# Antibody mutations against an HTH arsR-type domain-containing protein

Target, an HTH arsR-type domain-containing protein (residues unprefixed): MVNETDINTDMNQSTKQVAMLAILKALAHPMRLKIIVDLINDEEGAERHCTSFGLTVAKATRSHHFKLLKDVGLISHIDKGNHSLAKLRREELEEEFPGLIRLLKNA

Starting antibody Fv (heavy chain H: and light chain L:, each numbered sequentially): VH: EVQLVQSGAEVKKPGASVKVSCKASGYTNEYQAIHWVRQAPGQGLEWIGGIVPGLDFIKYRQKFQGRVTMTADTSTSTVYMELSSLRSEDTAVYYCARPDGEFFRESYSLIFAVWGQGTLVTVSS VL: DVQVTQSPSSLSASVGDRVTITCRSSQSLLGSDGKNDLSWYLHKPGKAPQLLIYEASNRASGVPDRFSGSGSGTDFTLTISSLQPEDFATYYCMQSLYDPATFGQGTKVEIK

Computed backbone of the complex, before any changes:
């Protein structure tokens, strides 16, 4: 039985748990997982148009998926005038969650 | 540019409840936490708890457990804090606050970069 | 709860003075990630608090260079190198490593 008096909990673990839950929730969809795995397997620093992932869905549905991936910190948008590109936040993810990208690489 | 706009001042009697709203304008990200902090007259600042709207993740300071309820309406980018069984010592200015910066570093961060304007709640007979 | 205690509770100073405020924690605030989870806030009556320093020594966006933070573990310092008229306020440190997050009692900086 775990004693409740051992509860000087590191709040940094809560912060990382929330971020990981958000990431896992965002990846729990076939299209969002495909987008991220494709970006992981691209060359480092790759920037890809949101239409280049072979998704056969309405524009609004595609935009929703990219917003979720951006909101949880998996991707950033690079504005190139008349279109925007998606880029994996590789450096940030490796710093905060070592091994996450390697785990996802062949998913 | 993100702003947090809170509901207006409230006057309540002991034993009542109050529900304060906090609406994010401009930017919406349901995976960032909104925290609540209060300051009673002549006192320092006190953290109450926080909510991550998109995850239904809620953490209350134990002192408030059982009296506080935090909820969110992601369609309006609004978070609510309800405090029940009000006492005179609950008279305070209530602030909502959130972190700023990179999402996964800041999603439940207790670095309060952006603050609402505050809501005075007065509990008197 | 982890206590953070500020010193002094109040001080009087003139524009141009160097002001130093200390914050002492009952437990080390150095987290497992190597960062100190201590922040500093400025608070004026009728206004929301303003973040000045996070992670002990990082200046928040838009905060003037005259504000600096230092320290590690249990002892932390906020320094205002040359006090300006807008700096007369109450200053709070906050620890956020341990549940619950707790603020210091505040340091009121008043015009001399």
């Amino acid at each position: 039985m775990v004693n409740e008096t051992d509860i000087n909990t590191d709040m940094n673990q809560s912060t990382k748990q929330v971020a990981m839950l958000a990431i896992l929730k965002a990846l729990a969809h076939p299209m969002r997982l495909k987008i991220i795995v494709d970006l992981i397997n691209d060359e480092e620093g790759a920037e890809r148009h949101c239409t280049s992932f072979g998704l056969t869905v309405a524009k609004a549905t595609r935009s929703h998926h990219f917003k979720l991936l951006k909101d949880v910190g998996l991707i950033s948008h690079i504005d190139k005038g008349n279109h925007s590109l998606a880029k994996l936040r590789r450096e940030e993810l490796e710093e905060e969650f070592p091994g996450l990208i390697r785990l996802l690489k062949n998913a | 540019e993100v702003q947090l706009v809170q509901s207006g001042a409230e006057v309540k009697k002991p034993g009542a409840s109050v529900k304060v709203s906090c609406k994010a304008s401009g930017y919406t990200n349901e995976y960032q936490a909104i925290h609540w902090v209060r300051q009673a007259p002549g006192q320092g600042l006190e953290w109450i708890g926080g909510i991550v709207p998109g995850l239904d993740f809620i953490k209350y300071r134990q002192k408030f457990q059982g009296r506080v309820t935090m909820t969110a309406d992601t369609s309006t980018s609004t978070v609510y804090m309800e405090l029940s069984s009000l006492r005179s010592e609950d008279t305070a200015v209530y602030y909502c606050a959130r972190p700023d910066g990179e999402f996964f570093r800041e999603s439940y961060s207790l670095i309060f970069a952006v603050w609402g304007q505050g809501t005075l709640v007065t509990v008197s007979s | 709860d982890v206590q953070v205690t500020q010193s002094p509770s109040s001080l009087s100073a003139s524009v141009g003075d160097r002001v130093t405020i200390t914050c002492r924690s009952s437990q080390s605030l150095l987290g497992s990630d190597g960062k100190n989870d201590l922040s500093w806030y400025l608070h004026k009556p009728g206004k929301a608090p303003q973040l000045l320093i996070y992670e002990a020594s990082n200046r928040a966006s838009g905060v003037p260079d005259r504000f600096s933070g230092s320290g590690s573990g249990t002892d932390f310092t906020l320094t205002i190198s040359s006090l300006q008229p807008e700096d007369f306020a109450t200053y709070y440190c906050m620890q956020s490593l341990y549940d619950p997050a707790t603020f210091g009692q505040g340091t009121k900086v008043e015009i001399k």

All structures and binding effects here are predicted by computation, not measured.

## 1. H:L55->Y

Rate H:L55->Y for predicted binding: helps, hurts, or neutral?

Result: Hurts, severely, and the starting design remains the parent. In CDR-H2, H:L55 rests on a nonpolar helical patch formed by V18, L21 and A22. The mutant has no reliable pose, so its contacts are unknown. A plausible inference is that tyrosine's ring and hydroxyl are too bulky and polar for this spot.

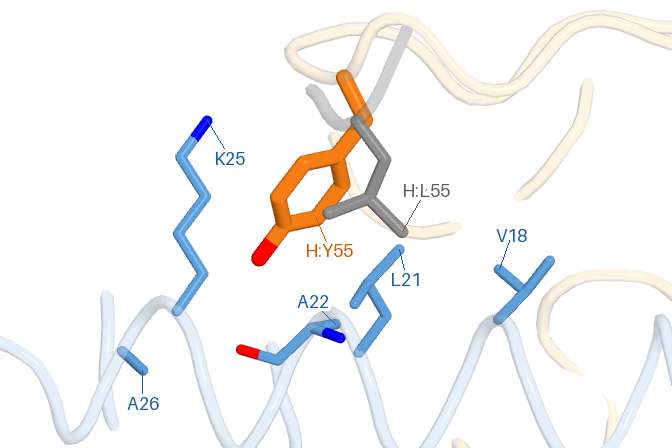
H:L55->Y near V18, L21 and A22, with the old side chain gray, the new one orange and target residues blue. Throughout, dashed lines are the polar contacts of just the one model drawn; the text goes by what most predictions agree on, which may be fewer bonds.

## 2. H:Y108->W

What would you expect H:Y108->W to do to binding strength, if anything?

Result: The prediction is stronger binding, and this mutant becomes the parent. In CDR-H3, H:Y108 lies against T15 and V18 and makes a backbone hydrogen bond to T15. Tryptophan preserves all of this and also reaches S14. Its larger ring probably helps by covering more of the helix surface.

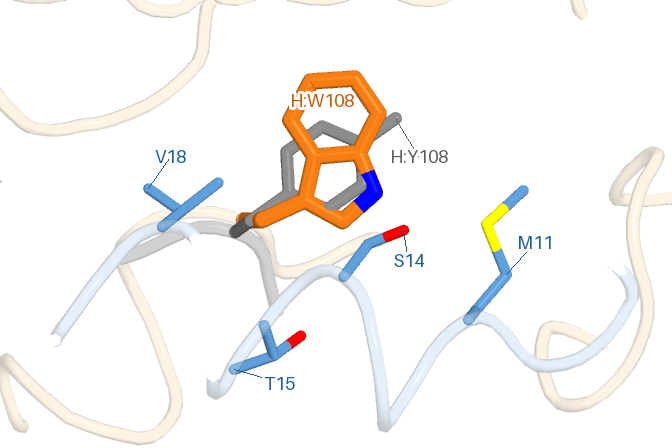
H:Y108->W beside M11, S14, T15 and V18.

## 3. L:L97->V/L:Y98->R

Is the interaction likely to be reinforced by L:L97->V/L:Y98->R?

Result: Yes, it is predicted to be reinforced, and both CDR-L3 mutations are carried forward. L:V97 keeps leucine's backbone-to-backbone hydrogen bond with M11. Whereas L:Y98 only grazes T9 and M11, the long, flexible L:R98 lies against T9 and hydrogen-bonds to it. That bond may contribute, but this comparison cannot separate the two mutations.

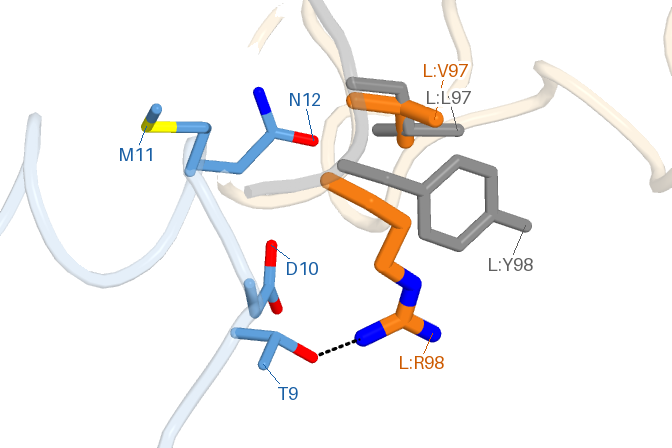
L:L97->V/L:Y98->R beside T9, D10, M11 and N12.

## 4. H:F103->W

What happens to binding when the antibody carries H:F103->W?

Result: Predicted binding stays about level, so the parent is kept. In this parent, H:F103 of CDR-H3 leans on R89, while tryptophan meets E92 and E96 instead. Elsewhere, H:E102 gains a salt bridge with K70 and H:W108 reaches M11, but H:L55 loses touch with K25. The gains and losses seem to cancel.

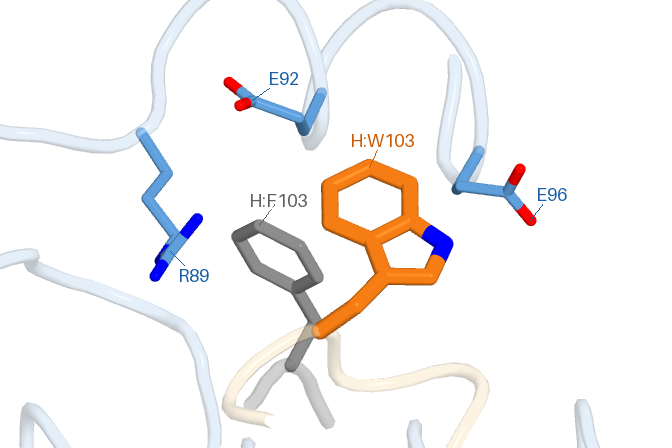
H:F103->W with R89, E92 and E96.

## 5. H:Y31->F

Rate H:Y31->F for predicted binding: helps, hurts, or neutral?

Result: Roughly neutral, and the parent stands. Either ring at this CDR-H1 position sits against A22, L68 and V72. These side chains are nonpolar, which suggests that the ring does the useful work and the hydroxyl adds little.

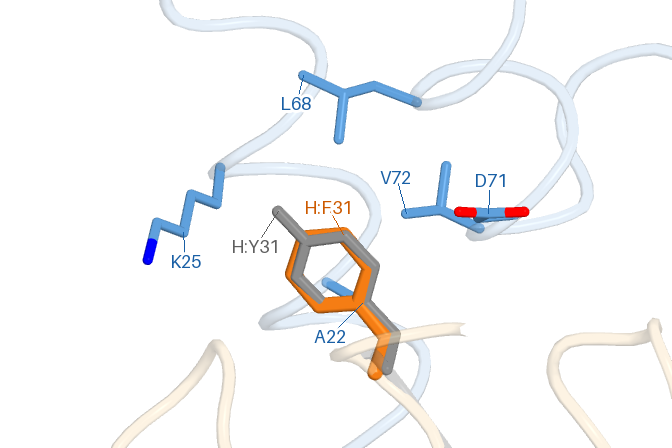
H:Y31->F among A22, L68 and V72.

## 6. H:Y31->P/H:F57->A

How would you expect H:Y31->P/H:F57->A to affect binding strength, if at all?

Result: It is predicted to weaken it greatly, and neither mutation is kept. In the parent, H:Y31 covers A22, L68 and V72, and H:F57 of CDR-H2 covers V18. The mutant cannot be placed on the target with confidence. Losing both rings probably strips away hydrophobic packing, and proline may also distort CDR-H1, but the share due to each mutation is unknown.

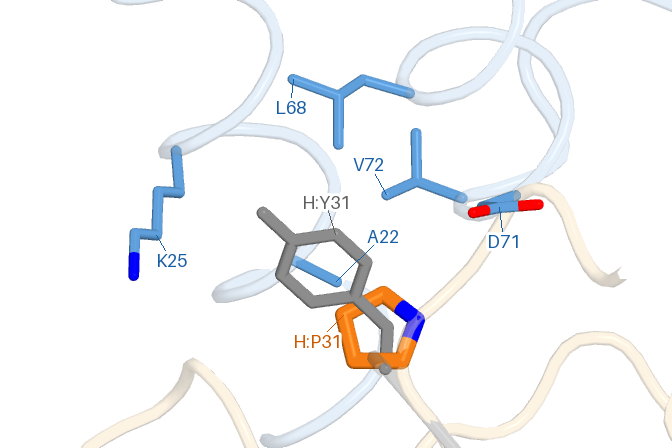
H:Y31->P, overlaid on the parent's pose, near A22, L68 and V72.

## 7. H:E30->H/H:V52->E

Is H:E30->H/H:V52->E likely to reinforce the interaction?

Result: No, it is predicted to undermine it badly, and the parent stays. H:E30 in CDR-H1 only brushes L68 and D71, while H:V52 in CDR-H2 sits against V18. No dependable pose emerges for the mutant. Burying a charged glutamate beside the nonpolar V18 is a plausible cause, although the histidine cannot be excluded.

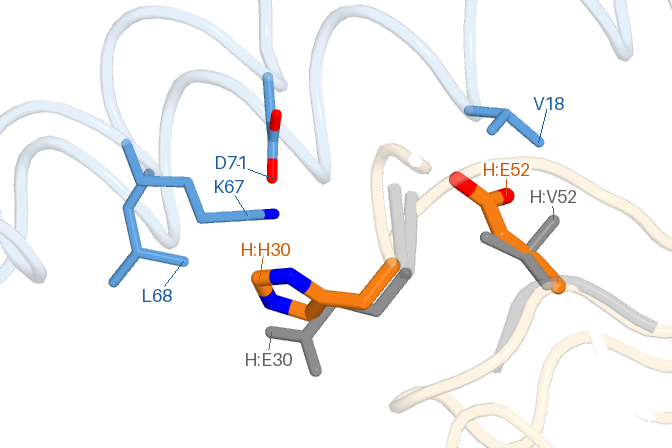
H:E30->H/H:V52->E, overlaid on the parent's pose, with V18, K67, L68 and D71.

## 8. H:F104->I/L:R98->Y

What happens to binding with H:F104->I/L:R98->Y in place?

Result: Predicted binding deteriorates, so the parent is retained. H:F104 in CDR-H3 spans a largely hydrophobic patch of A19, G73, L93 and F97, whereas isoleucine meets only V72. L:Y98 touches N8 and lacks arginine's hydrogen bond to T9. New contacts from H:K59 and H:W108 to M11 apparently do not compensate. The β-branched isoleucine may fit the patch poorly, but either mutation could contribute.

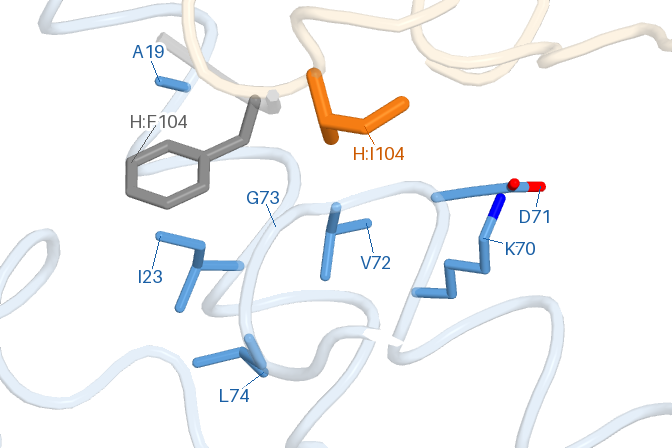
H:F104->I near A19, I23, V72 and G73.

## 9. H:F103->W/L:D99->Q

Rate H:F103->W/L:D99->Q for predicted binding: helps, hurts, or neutral?

Result: Hurts, and the parent is unchanged. H:W103 keeps phenylalanine's contact with R89 and adds E92. In CDR-L3, L:Q99 retains aspartate's backbone hydrogen bond with T9 and its contact with M11, but no longer packs against T9. The hydrogen bond from L:R98 to T9 also disappears, as does the contact between H:W47 and M11.

Since H:F103->W alone is neutral in this same parent, suspicion falls on L:D99->Q or on the combination. The longer, uncharged glutamine may unsettle the loop's fit around T9.

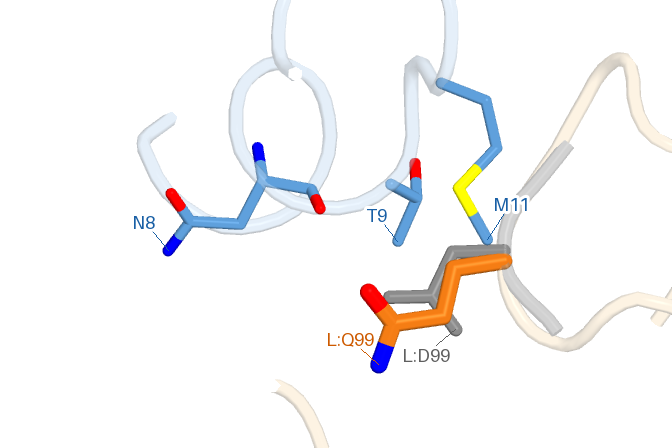
L:D99->Q beside N8, T9 and M11.

## 10. H:S107->W

What effect, if any, would you expect H:S107->W to have on binding strength?

Result: The computed effect is weaker binding, so serine stays. H:S107 in CDR-H3 makes only glancing contact with V18 and A19. Tryptophan reaches A22, D71 and V72, and H:F103 picks up E92. However, H:T28 loses its backbone hydrogen bond to K67, and H:L55 parts from K25. The large ring may crowd a surface that CDR-H1 and CDR-H2 already use, gaining contacts at their expense.

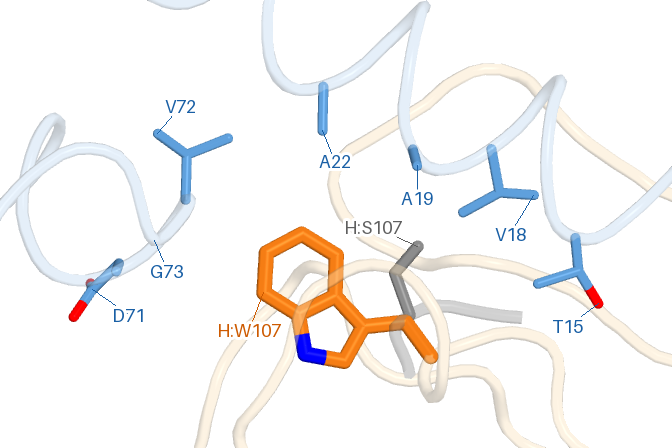
H:S107->W with V18, A19, A22, D71 and V72.

## 11. H:F104->L

Is the interaction likely to be reinforced by H:F104->L?

Result: No, it is predicted to remain much as it is, and the parent is kept. Leucine preserves phenylalanine's contacts with G73, L93 and F97, and trades A19 for I23 and E96. H:K59 gains M11, while H:L55 loses K25 and H:R105 loses its packing and salt bridge with E96. The patch seems to accept a nonaromatic hydrophobic side chain that reaches L93 and F97, which isoleucine in mutant 8 does not do.

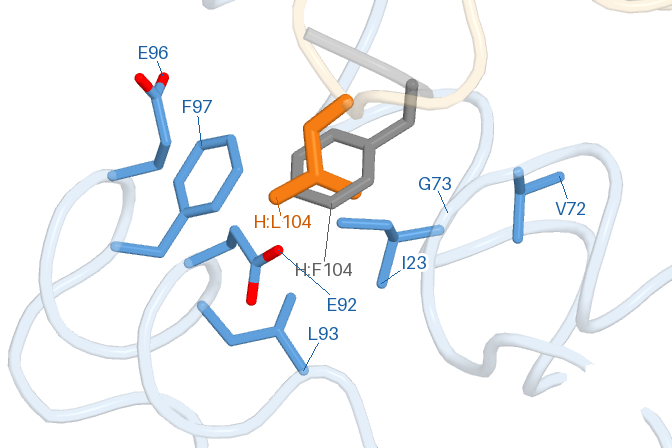
H:F104->L among I23, G73, L93, E96 and F97.

## 12. H:F103->G

What happens to binding when the antibody carries H:F103->G?

Result: Predicted binding improves, and this mutant becomes the parent. The ring's packing against R89 is gone, and glycine only skims G73 and R89. Elsewhere, H:E102 forms a salt bridge with K70 and H:K59 meets M11, while H:W47 leaves M11 and H:V52 leaves V18.

The contacts do not fully explain the gain, since the same salt bridge appears in the neutral mutant 4. Glycine's small size and backbone freedom may let CDR-H3 settle more comfortably.

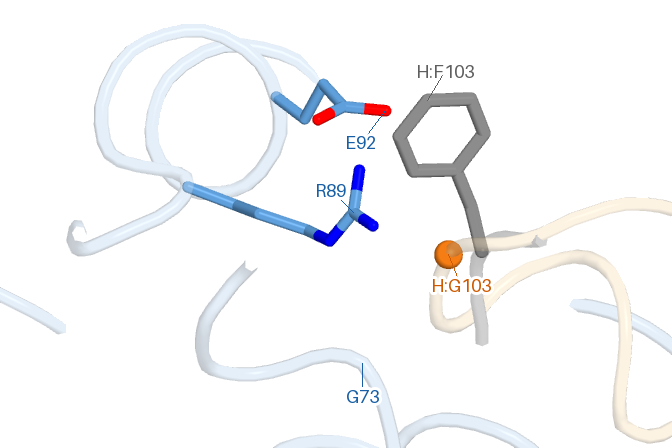
H:F103->G near G73, R89 and E92.

## 13. L:R98->Y

Rate L:R98->Y for predicted binding: helps, hurts, or neutral?

Result: About neutral, so arginine stays. In this parent, L:R98 hydrogen-bonds to the backbone of D6 and rests on T9, whereas tyrosine scarcely reaches T9 and M11. H:K59 also loses M11, and L:D37 loses its hydrogen bond to N12.

The contacts do not show why these losses cost so little. Arginine appears dispensable here, which points toward H:F104->I as the liability in mutant 8, although the parents differ.

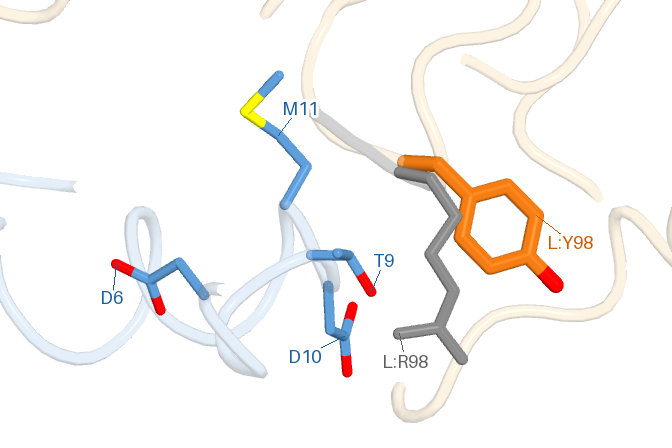
L:R98->Y beside D6, T9, D10 and M11.

## 14. H:F57->Y

What would you expect H:F57->Y to do to binding strength, if anything?

Result: Essentially nothing, according to the prediction, and the parent stands. Both rings lie against V18 from CDR-H2. The added hydroxyl gains no hydrogen bond to the target, so it seems to be tolerated without contributing.

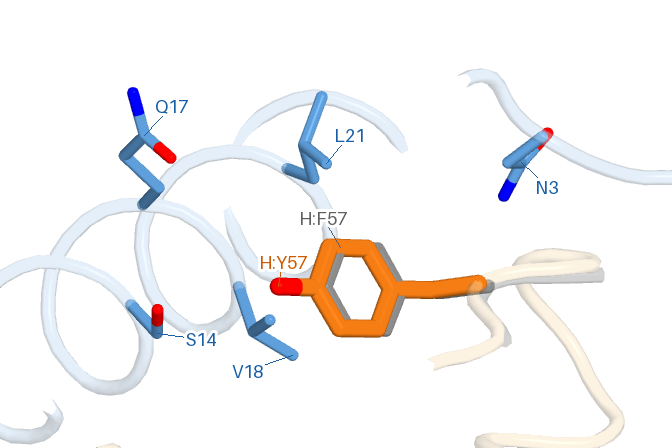
H:F57->Y near S14, Q17, V18 and L21.

## 15. H:L110->N

Is H:L110->N likely to reinforce the interaction?

Result: No, it is predicted to undermine it, and leucine is kept. Both side chains contact M11 from CDR-H3, but a polar amide is probably a poorer partner for the nonpolar methionine. The surroundings also shift: H:K59 exchanges M11 for a hydrogen bond to S14, H:S107 settles against V18, and H:W108 loses its packing against T15.

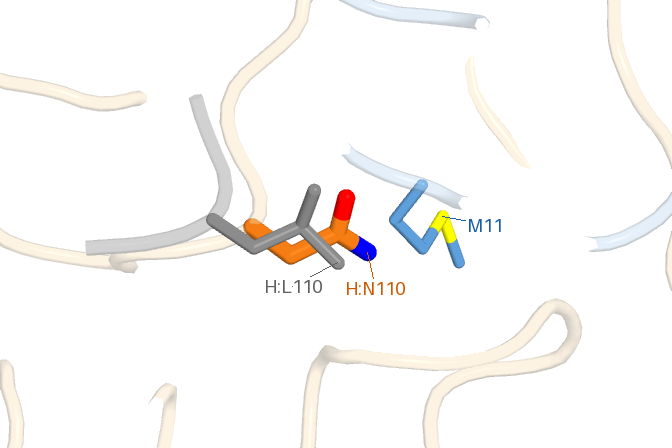
H:L110->N next to M11.

## The final design

The best design overall is mutant 12, which carries H:F103->G/H:Y108->W/L:L97->V/L:Y98->R. It is predicted to bind far better than the starting design, and its interface is modelled with confidence.

Final sequence: VH: EVQLVQSGAEVKKPGASVKVSCKASGYTNEYQAIHWVRQAPGQGLEWIGGIVPGLDFIKYRQKFQGRVTMTADTSTSTVYMELSSLRSEDTAVYYCARPDGEGFRESWSLIFAVWGQGTLVTVSS VL: DVQVTQSPSSLSASVGDRVTITCRSSQSLLGSDGKNDLSWYLHKPGKAPQLLIYEASNRASGVPDRFSGSGSGTDFTLTISSLQPEDFATYYCMQSVRDPATFGQGTKVEIK

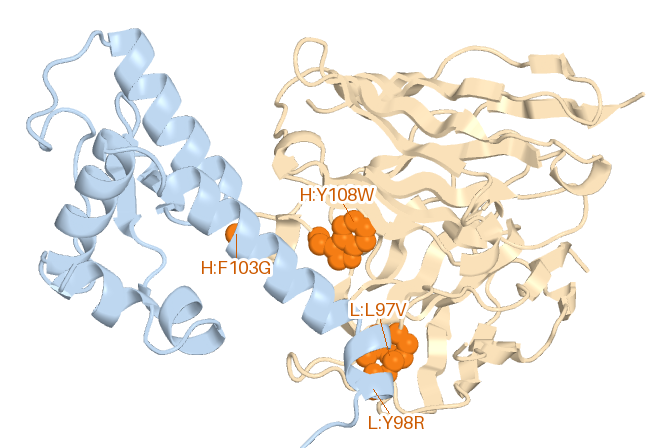
The whole final complex, with the target pale blue, the binder pale orange and the side chains that differ from the start as orange spheres.

## What this target wants from a binder

The predictions favor nonpolar cover along the target's helical surface from M11 to A22. That means leucine at H:110 against M11, tryptophan at H:108 across M11, S14, T15 and V18, and leucine at H:55 against L21 and A22. Phenylalanine and tyrosine serve about equally at H:57, facing V18, and at H:31, facing L68 and V72. The patch around L93 and F97 suits phenylalanine or leucine at H:104, and glycine is preferred to an aromatic ring at the neighboring H:103.

Polar contacts surround this packing in the final model. CDR-H1 hydrogen-bonds to K67 and D71, H:E102 pairs with K70 and R89, and H:R105 pairs with E96, although these binder residues are not varied here. CDR-L3 holds T9 and M11 through its backbone. There the predictions favor keeping L:D99 and pairing L:V97 with L:R98, though tyrosine does about as well at L:98.

The predictions argue against tyrosine at H:55, tryptophan at H:107 and asparagine at H:110. Proline at H:31, alanine at H:57, histidine at H:30, glutamate at H:52, isoleucine at H:104 and glutamine at L:99 are also suspect, but each appears only in a double mutant. Overall, extra bulk is favored where it extends existing packing without displacing nearby contacts.